Designing an antibody against excinuclease ABC subunit C

Our target comes from excinuclease ABC subunit C of Ignavibacteriota, a DNA repair protein. Its site combines a largely hydrophobic surface of strands and helices with the tail that ends the chain. Every structure and outcome we discuss is a computational prediction, with no assay behind it.

The target: METFFTYIIFSPSKNRFYVGSTNDIQRRLNEHNSGQTKSTRPGKPWNLVFLKEFSSKSEAMKLEIKIKKRGIKRFLNDIQPG

Our starting antibody Fv: VH: EVQLVESGGGLVQPGKSLKLSCEASGFTVGEFVMHWVRQAPGRGLESVAYIKAGSSKTKYADAVKGRFTVSRDNAKNLLFLQMNILKSEDTAMYYCARQQFFIDYWGQGTMVTVSS VL: DIQMTQSPSSLPASLGDRVTINCQASQDIGYQVNWYQQKPGKAPKLLIYYRLFLADGVPSRFSGSGSGRDSSFTISSLESEDIGSYYCQQTLSSPVTFGPGTKLEIK

Here is the predicted structure of the unmutated complex.
Amino acid sequence: METFFTYIIFSPSKNRFYVGSTNDIQRRLNEHNSGQTKSTRPGKPWNLVFLKEFSSKSEAMKLEIKIKKRGIKRFLNDIQPG
Amino acid sequence: EVQLVESGGGLVQPGKSLKLSCEASGFTVGEFVMHWVRQAPGRGLESVAYIKAGSSKTKYADAVKGRFTVSRDNAKNLLFLQMNILKSEDTAMYYCARQQFFIDYWGQGTMVTVSS
Amino acid sequence: DIQMTQSPSSLPASLGDRVTINCQASQDIGYQVNWYQQKPGKAPKLLIYYRLFLADGVPSRFSGSGSGRDSSFTISSLESEDIGSYYCQQTLSSPVTFGPGTKLEIK
Repeated sequence: METFFTYIIFSPSKNRFYVGSTNDIQRRLNEHNSGQTKSTRPGKPWNLVFLKEFSSKSEAMKLEIKIKKRGIKRFLNDIQPG
Repeated sequence: EVQLVESGGGLVQPGKSLKLSCEASGFTVGEFVMHWVRQAPGRGLESVAYIKAGSSKTKYADAVKGRFTVSRDNAKNLLFLQMNILKSEDTAMYYCARQQFFIDYWGQGTMVTVSS
Repeated sequence: DIQMTQSPSSLPASLGDRVTINCQASQDIGYQVNWYQQKPGKAPKLLIYYRLFLADGVPSRFSGSGSGRDSSFTISSLESEDIGSYYCQQTLSSPVTFGPGTKLEIK
């Protein structure tokens, strides 16, 4: 059974967020933090701050798009525990 | 540097009230979810209450609903826990905690003892 | 509310041992599991978040694992500074809840 993820990472040094989707969150976080992703390289190290799993790639990508459209920080404020 | 300092604990009789304070430094208390978590002597951690970032919305554990009120003063950077109708079961160390994404900073706690 | 259990409740171990603490939720909680360390007389400290990931400044001898309802916390080689109590926490639903704790002691 294959799982897919929507995730948000945060750079303390750049005070910036990045959102993506993947089928392997541990590998993907390692790629960001080893500088293998051009857009996130300047903000190393990155911390995982949101993770949602799905059974389909399309649902993970739909949430990624929703987060991008909403604005990452605004989305994170929307989902505060409660 | 983030710091949280609780105060206002002490010995109190059952049925009485006590107000705890938490002074925050290194961040603005209104911008974070703030928690009260307690620990009875020799026992584990128990969530008591929290107040959401950027709002006055609050949540309470069932054991304290109707008796405890969490609030904050953003201008003074303070978090409060008003505890009414105290019971012996409320005896615990009370911690103030900050949540950015996860609870990442805790104070040292203030002890509340409810005893006749 | 989601109930959390932990085993063992007390764990005597020797320096250099590999120790494992288990935590079980009353329902599937996905990755919504954190682990905290509380040294004697001190406030709790976050060690592991989202079941698997080390918090900043946490030594690599600590790790998390598991799936579904079941999470495990492991110290690969016990050091004297690791004495204390360890708590899992679910963050899937309000109220967030902690496990009852595991007291780790040096034999």

Numbering is sequential along each chain, not by an antibody scheme. We compare each trial with the reference, the best design so far.

1. We begin with light-chain Thr91Arg and Ser94Leu. The threonine has no steady contact, while the serine rests on target Gly82. Together, the changes leave the predicted hold tighter. The arginine packs against target Gly82 and hydrogen-bonds to its backbone, the leucine meets target Pro81, and light-chain Gln32 bonds to target Leu51, though two heavy-chain hydrogen bonds disappear. Longer side chains plausibly reach the tail better. Both enter the reference.

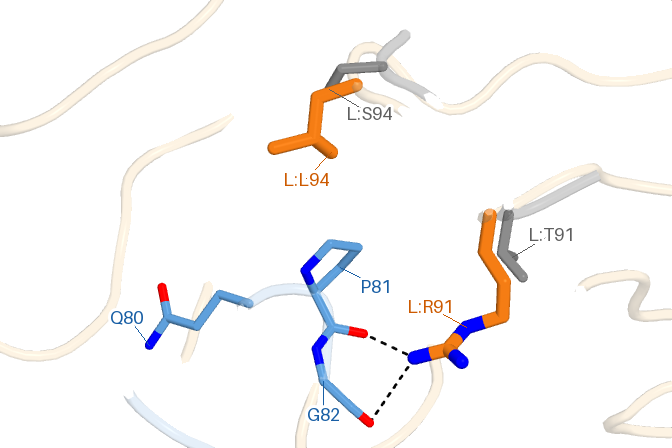
Light-chain Thr91Arg and Ser94Leu beside target Gln80, Pro81 and Gly82, with old side chains gray, new ones orange and target residues blue. In every panel, a dashed line is a polar contact in that particular model; the discussion ignores those that don't recur across predictions.

2. Next come light-chain Tyr50His and Phe53Leu. The tyrosine lies along target Leu48 to Leu51, bonding to the backbone, and the phenylalanine covers target Ile25, Gln26, Leu29 and Leu48. Versus the reference, this pair is predicted to bind far worse. No reliable pose emerges, but smaller side chains may cover this hydrophobic surface poorly. We keep neither.

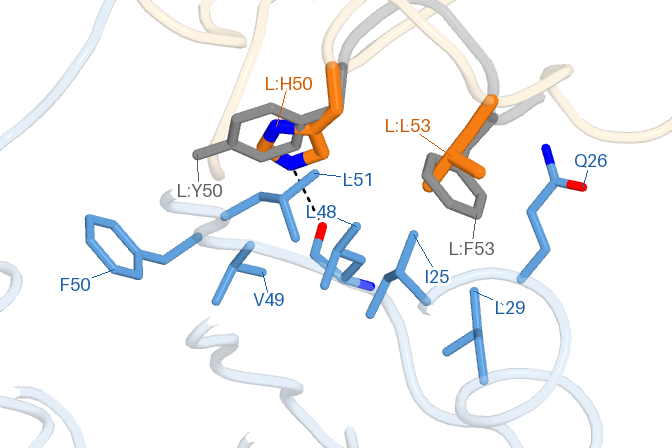
Light-chain Tyr50His and Phe53Leu with target Ile25, Gln26, Leu29 and Leu48 to Leu51.

3. Light-chain Arg91Tyr and Leu94Phe replace the residues touching target Gly82 and Pro81, respectively. With these changes, the antibody is expected to hold far less firmly. Its placement is uncertain, so we can only suspect that the rings crowd the tail or that the arginine's bond is missed. The reference stands.

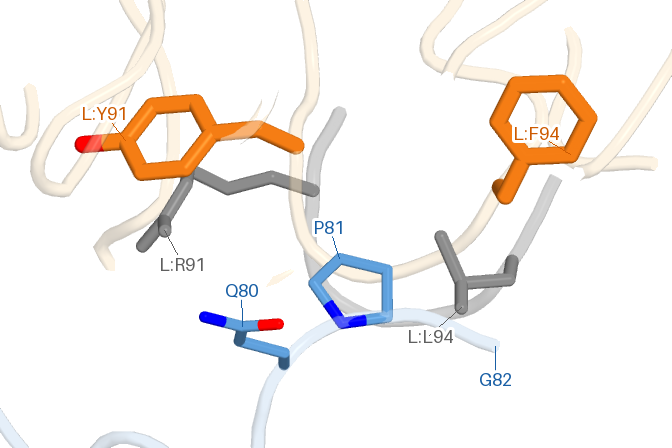
Light-chain Arg91Tyr and Leu94Phe beside target Gln80 to Gly82.

4. Now take heavy-chain Lys52Ser and light-chain Arg91Ser. The lysine leans on target Gln80, and the arginine bonds to target Gly82. This variant's computed binding is far weaker than the reference's. We have no trustworthy pose, though serines are probably too short to preserve those contacts. Both are dropped.

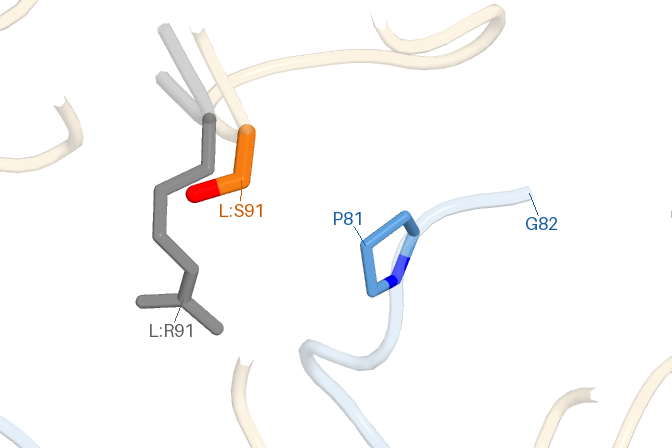
Light-chain Arg91Ser beside target Pro81 and Gly82.

5. Light-chain Tyr49Ser and Tyr50Trp alter a framework tyrosine touching target Leu48 and its neighbor along the strand. Modelled in complex, this variant seems about the same as a binder. The serine makes no steady contact and light-chain Gln32 loses its bond to target Leu51, but tryptophan covers the same stretch and bonds to the backbone of target Leu48. The larger ring may offset the losses. We retain the reference.

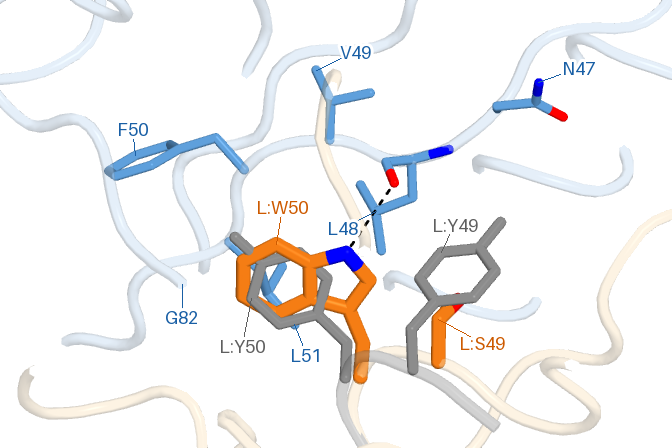
Light-chain Tyr49Ser and Tyr50Trp along target Asn47 to Leu51.

6. Heavy-chain Lys52Pro and light-chain Tyr50Val replace the lysine on target Gln80 and the tyrosine along the strand. They leave the predicted hold looser. Proline makes no lasting contact, and valine reaches only target Leu48 and Leu51. Light-chain Gln32 again loses its bond, although light-chain Tyr31 gains one to target Glu53. Reduced coverage is a likely cause, and we keep neither change.

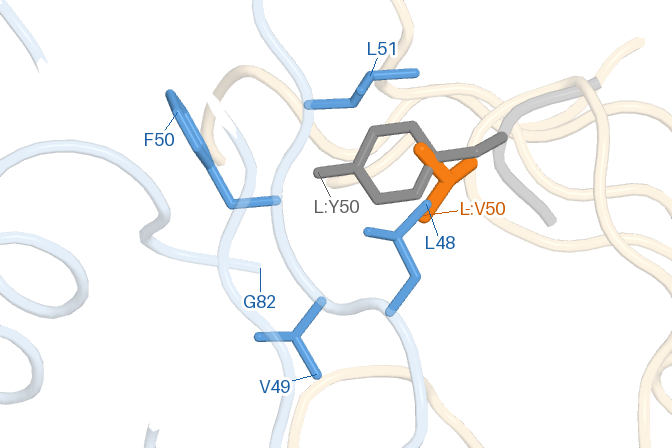
Light-chain Tyr50Val along target Leu48 to Leu51.

7. Light-chain Tyr50Met changes that same strand-covering tyrosine alone. Versus the reference, it is predicted to bind worse. Methionine touches target Leu48, Phe50 and Leu51, but the tyrosine's backbone bonds vanish, as do those of light-chain Gln32 and Arg91, despite new bonds elsewhere. Hydrophobicity alone appears insufficient here, so tyrosine stays.

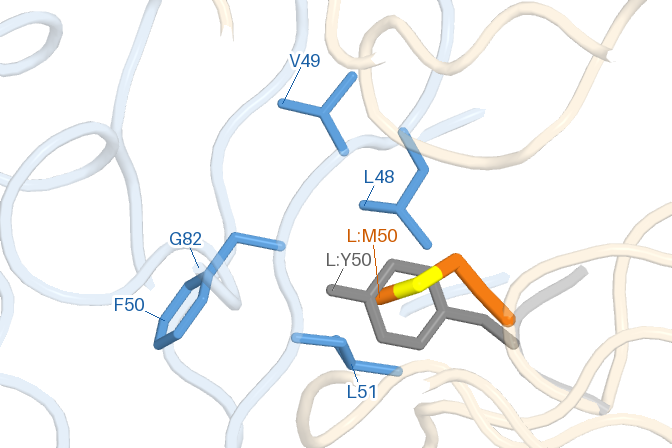
Light-chain Tyr50Met along target Leu48 to Leu51.

8. Consider light-chain Ala55Gln, where the alanine has no steady target contact. With this change, the modelled antibody holds more firmly. Glutamine makes no steady contact either, although heavy-chain Tyr50 gains a bond to the backbone of target Gln80. The effect may be indirect, since local contacts don't explain it. We carry it forward.

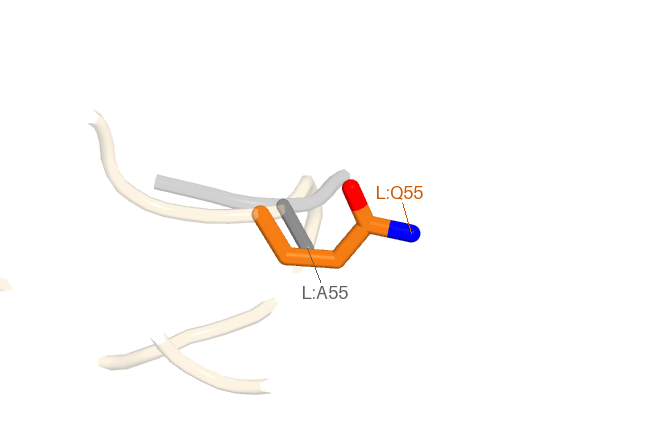
Light-chain Ala55Gln, with no target residue near enough to draw.

9. We turn to heavy-chain Phe101Tyr and light-chain Arg91Met. The phenylalanine sits against target Phe10, Phe17 and Val49, while the arginine holds target Gly82. Here, computed binding is far weaker than the reference's. Tyrosine retains only target Val49, methionine makes no steady contact, and heavy-chain Tyr50 and Gln99 lose bonds to the tail. Methionine cannot replace arginine's hydrogen bonding, which may matter, but either change could contribute. Neither is kept.

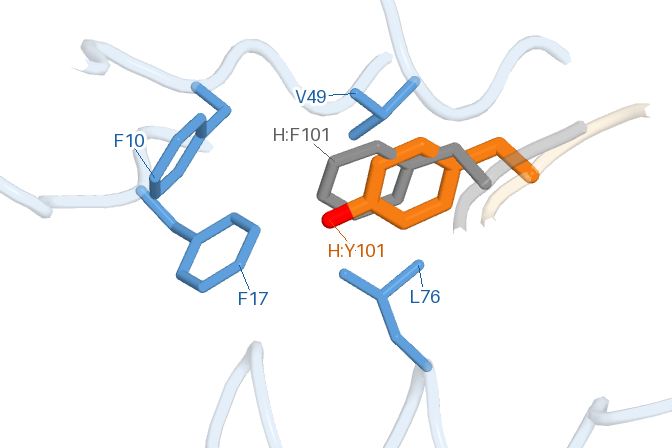
Heavy-chain Phe101Tyr among target Phe10, Phe17, Val49 and Leu76.

10. Light-chain Phe53Leu and Val96Gly change the ring on the target helix around Ile25 and the valine against target Gly82. Modelled in complex, this variant seems a far weaker binder, with no dependable pose. Lost hydrophobic packing is a reasonable guess. Both trials with this leucine fare badly, though neither isolates it. The reference stands.

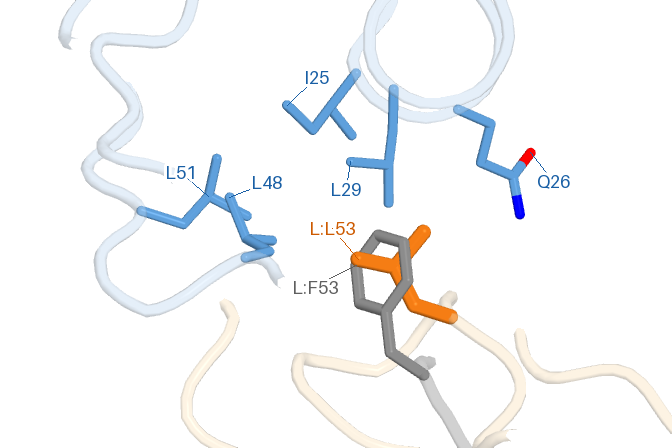
Light-chain Phe53Leu near target Ile25, Gln26, Leu29 and Leu48.

11. Light-chain Leu52Ser and Leu94Ser replace leucines that graze the target, the first at Gln26, the second at Gln80 and Gly82. The pair leaves the predicted hold tighter. The first serine has no steady contact, and the second brushes target Gln80. Heavy-chain contacts with target Gln80 are lost, but heavy-chain Lys52 and Gln99 bond to the backbones of target Asn77 and Gly82, and heavy-chain Phe102 meets target Val49. Small polar residues may suit these edges, letting the interface resettle. We keep both.

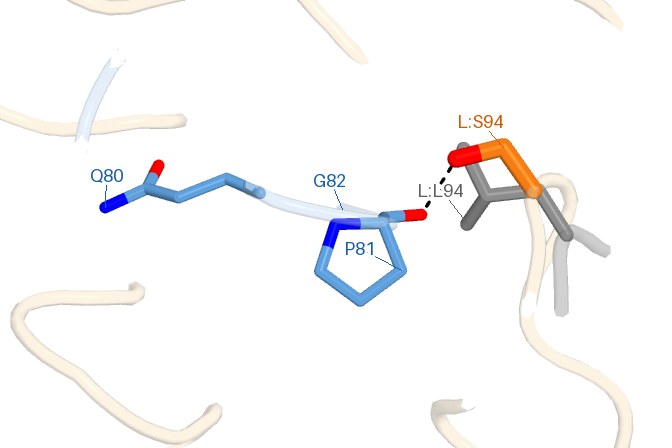
Light-chain Leu94Ser beside target Gln80 to Gly82.

12. Heavy-chain Gly54Arg and light-chain Ile29Val alter residues without steady target contacts. With them, the antibody is expected to hold more firmly. Arginine just reaches target Asn77, valine skims target Glu53, and the backbone of light-chain Leu92 bonds to target Gln80. That bond may help, as the direct contacts explain little. Both join the reference.

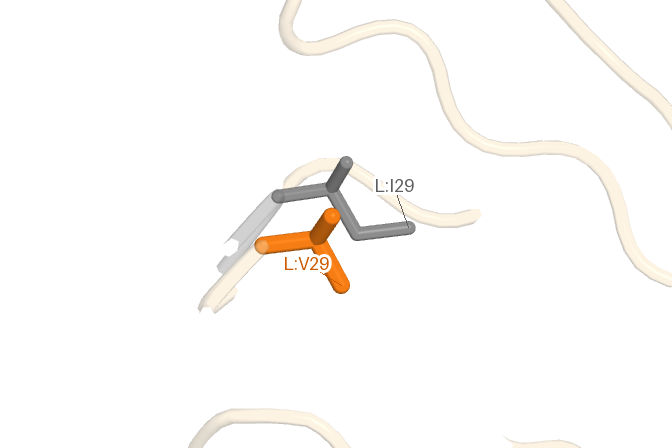
Light-chain Ile29Val, with no target residue near enough to draw.

13. Heavy-chain Phe101Tyr returns, now with light-chain Val29Ile. The phenylalanine touches target Phe10, Phe17 and Val49, and the valine skims target Glu53. This variant's computed binding is about on par with the reference's. Tyrosine keeps target Phe17 and Val49, and isoleucine still grazes target Glu53. The added hydroxyl seems tolerable, which points suspicion at the arginine's loss in trial 9. We adopt neither change.

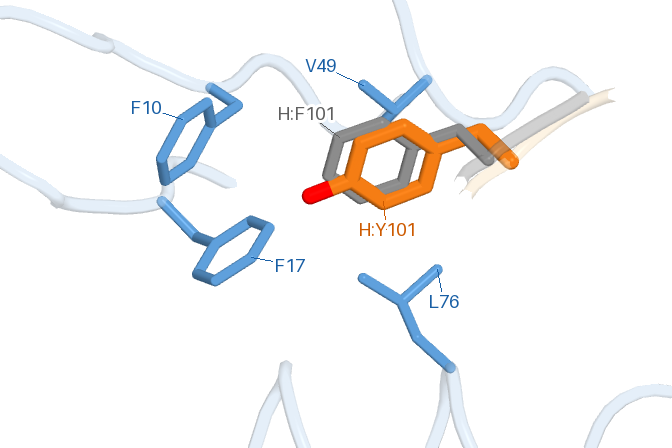
Heavy-chain Phe101Tyr among target Phe10, Phe17, Val49 and Leu76.

14. Heavy-chain Gln99Asn and Phe101Arg replace the glutamine against target Pro81 and Gly82 and that same phenylalanine. Modelled in complex, this variant seems a weaker binder. Asparagine keeps the bond to target Gly82 but loses the packing. Arginine touches target Val49 and bonds to the backbone of target Leu48, yet abandons both target phenylalanines. Hydrogen bonding apparently cannot repay the lost packing, and both changes are dropped.

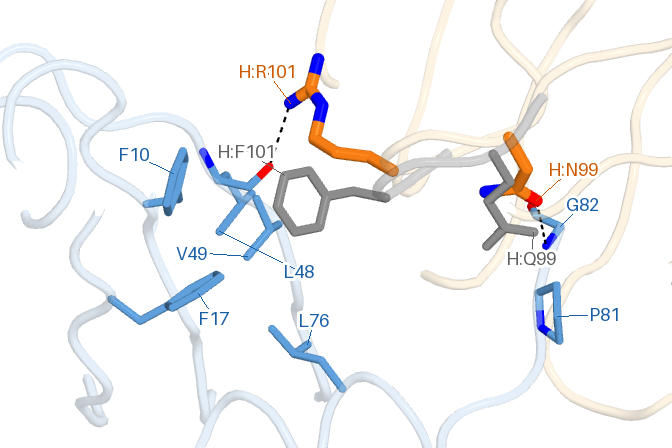
Heavy-chain Gln99Asn and Phe101Arg with target Phe10, Phe17, Leu48, Val49, Pro81 and Gly82.

15. Heavy-chain His35Thr and Gln99Asp change two residues against target Pro81, the glutamine also bonding to target Gly82. They leave the predicted hold far looser. Neither new residue keeps steady contact, and the antibody shifts, forming different bonds to the tail. Shorter side chains probably fail to support the tail, and aspartate may be repelled by its terminal carboxylate. We keep neither.

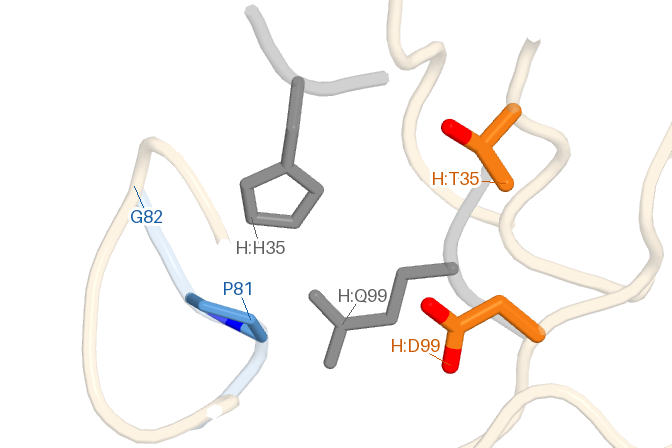
Heavy-chain His35Thr and Gln99Asp beside target Pro81 and Gly82.

The best design is therefore that of trial 12, predicted to bind far better than the start. It carries heavy-chain Gly54Arg and light-chain Ile29Val, Leu52Ser, Ala55Gln and Thr91Arg, with light-chain Ser94 restored.

Its sequence: VH: EVQLVESGGGLVQPGKSLKLSCEASGFTVGEFVMHWVRQAPGRGLESVAYIKARSSKTKYADAVKGRFTVSRDNAKNLLFLQMNILKSEDTAMYYCARQQFFIDYWGQGTMVTVSS VL: DIQMTQSPSSLPASLGDRVTINCQASQDVGYQVNWYQQKPGKAPKLLIYYRSFLQDGVPSRFSGSGSGRDSSFTISSLESEDIGSYYCQQRLSSPVTFGPGTKLEIK

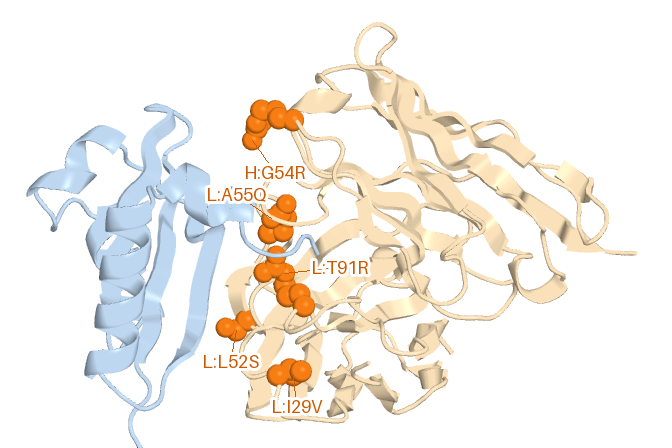
The final complex, with the target pale blue, the antibody pale orange and side chains that differ from the start as orange spheres.

So what does this target want? On its hydrophobic surface, the predictions favor aromatic rings: light-chain Tyr50, or perhaps tryptophan, to cover and hydrogen-bond to the strand, light-chain Phe53 against the helix, and phenylalanine or tyrosine at heavy-chain 101. At the tail, they favor long hydrogen-bond donors, light-chain Arg91 and heavy-chain Gln99, with packing from heavy-chain His35 and light-chain Val96. If our target sequence is only one domain, that tail may differ in the full protein.

At the margins, the predictions favor serines at light-chain 52 and 94 and glutamine at light-chain 55. Remembering that most changes come in pairs, we read them as advising against trading the central rings for aliphatic or charged side chains, replacing light-chain Arg91, or shortening the residues that cradle the tail.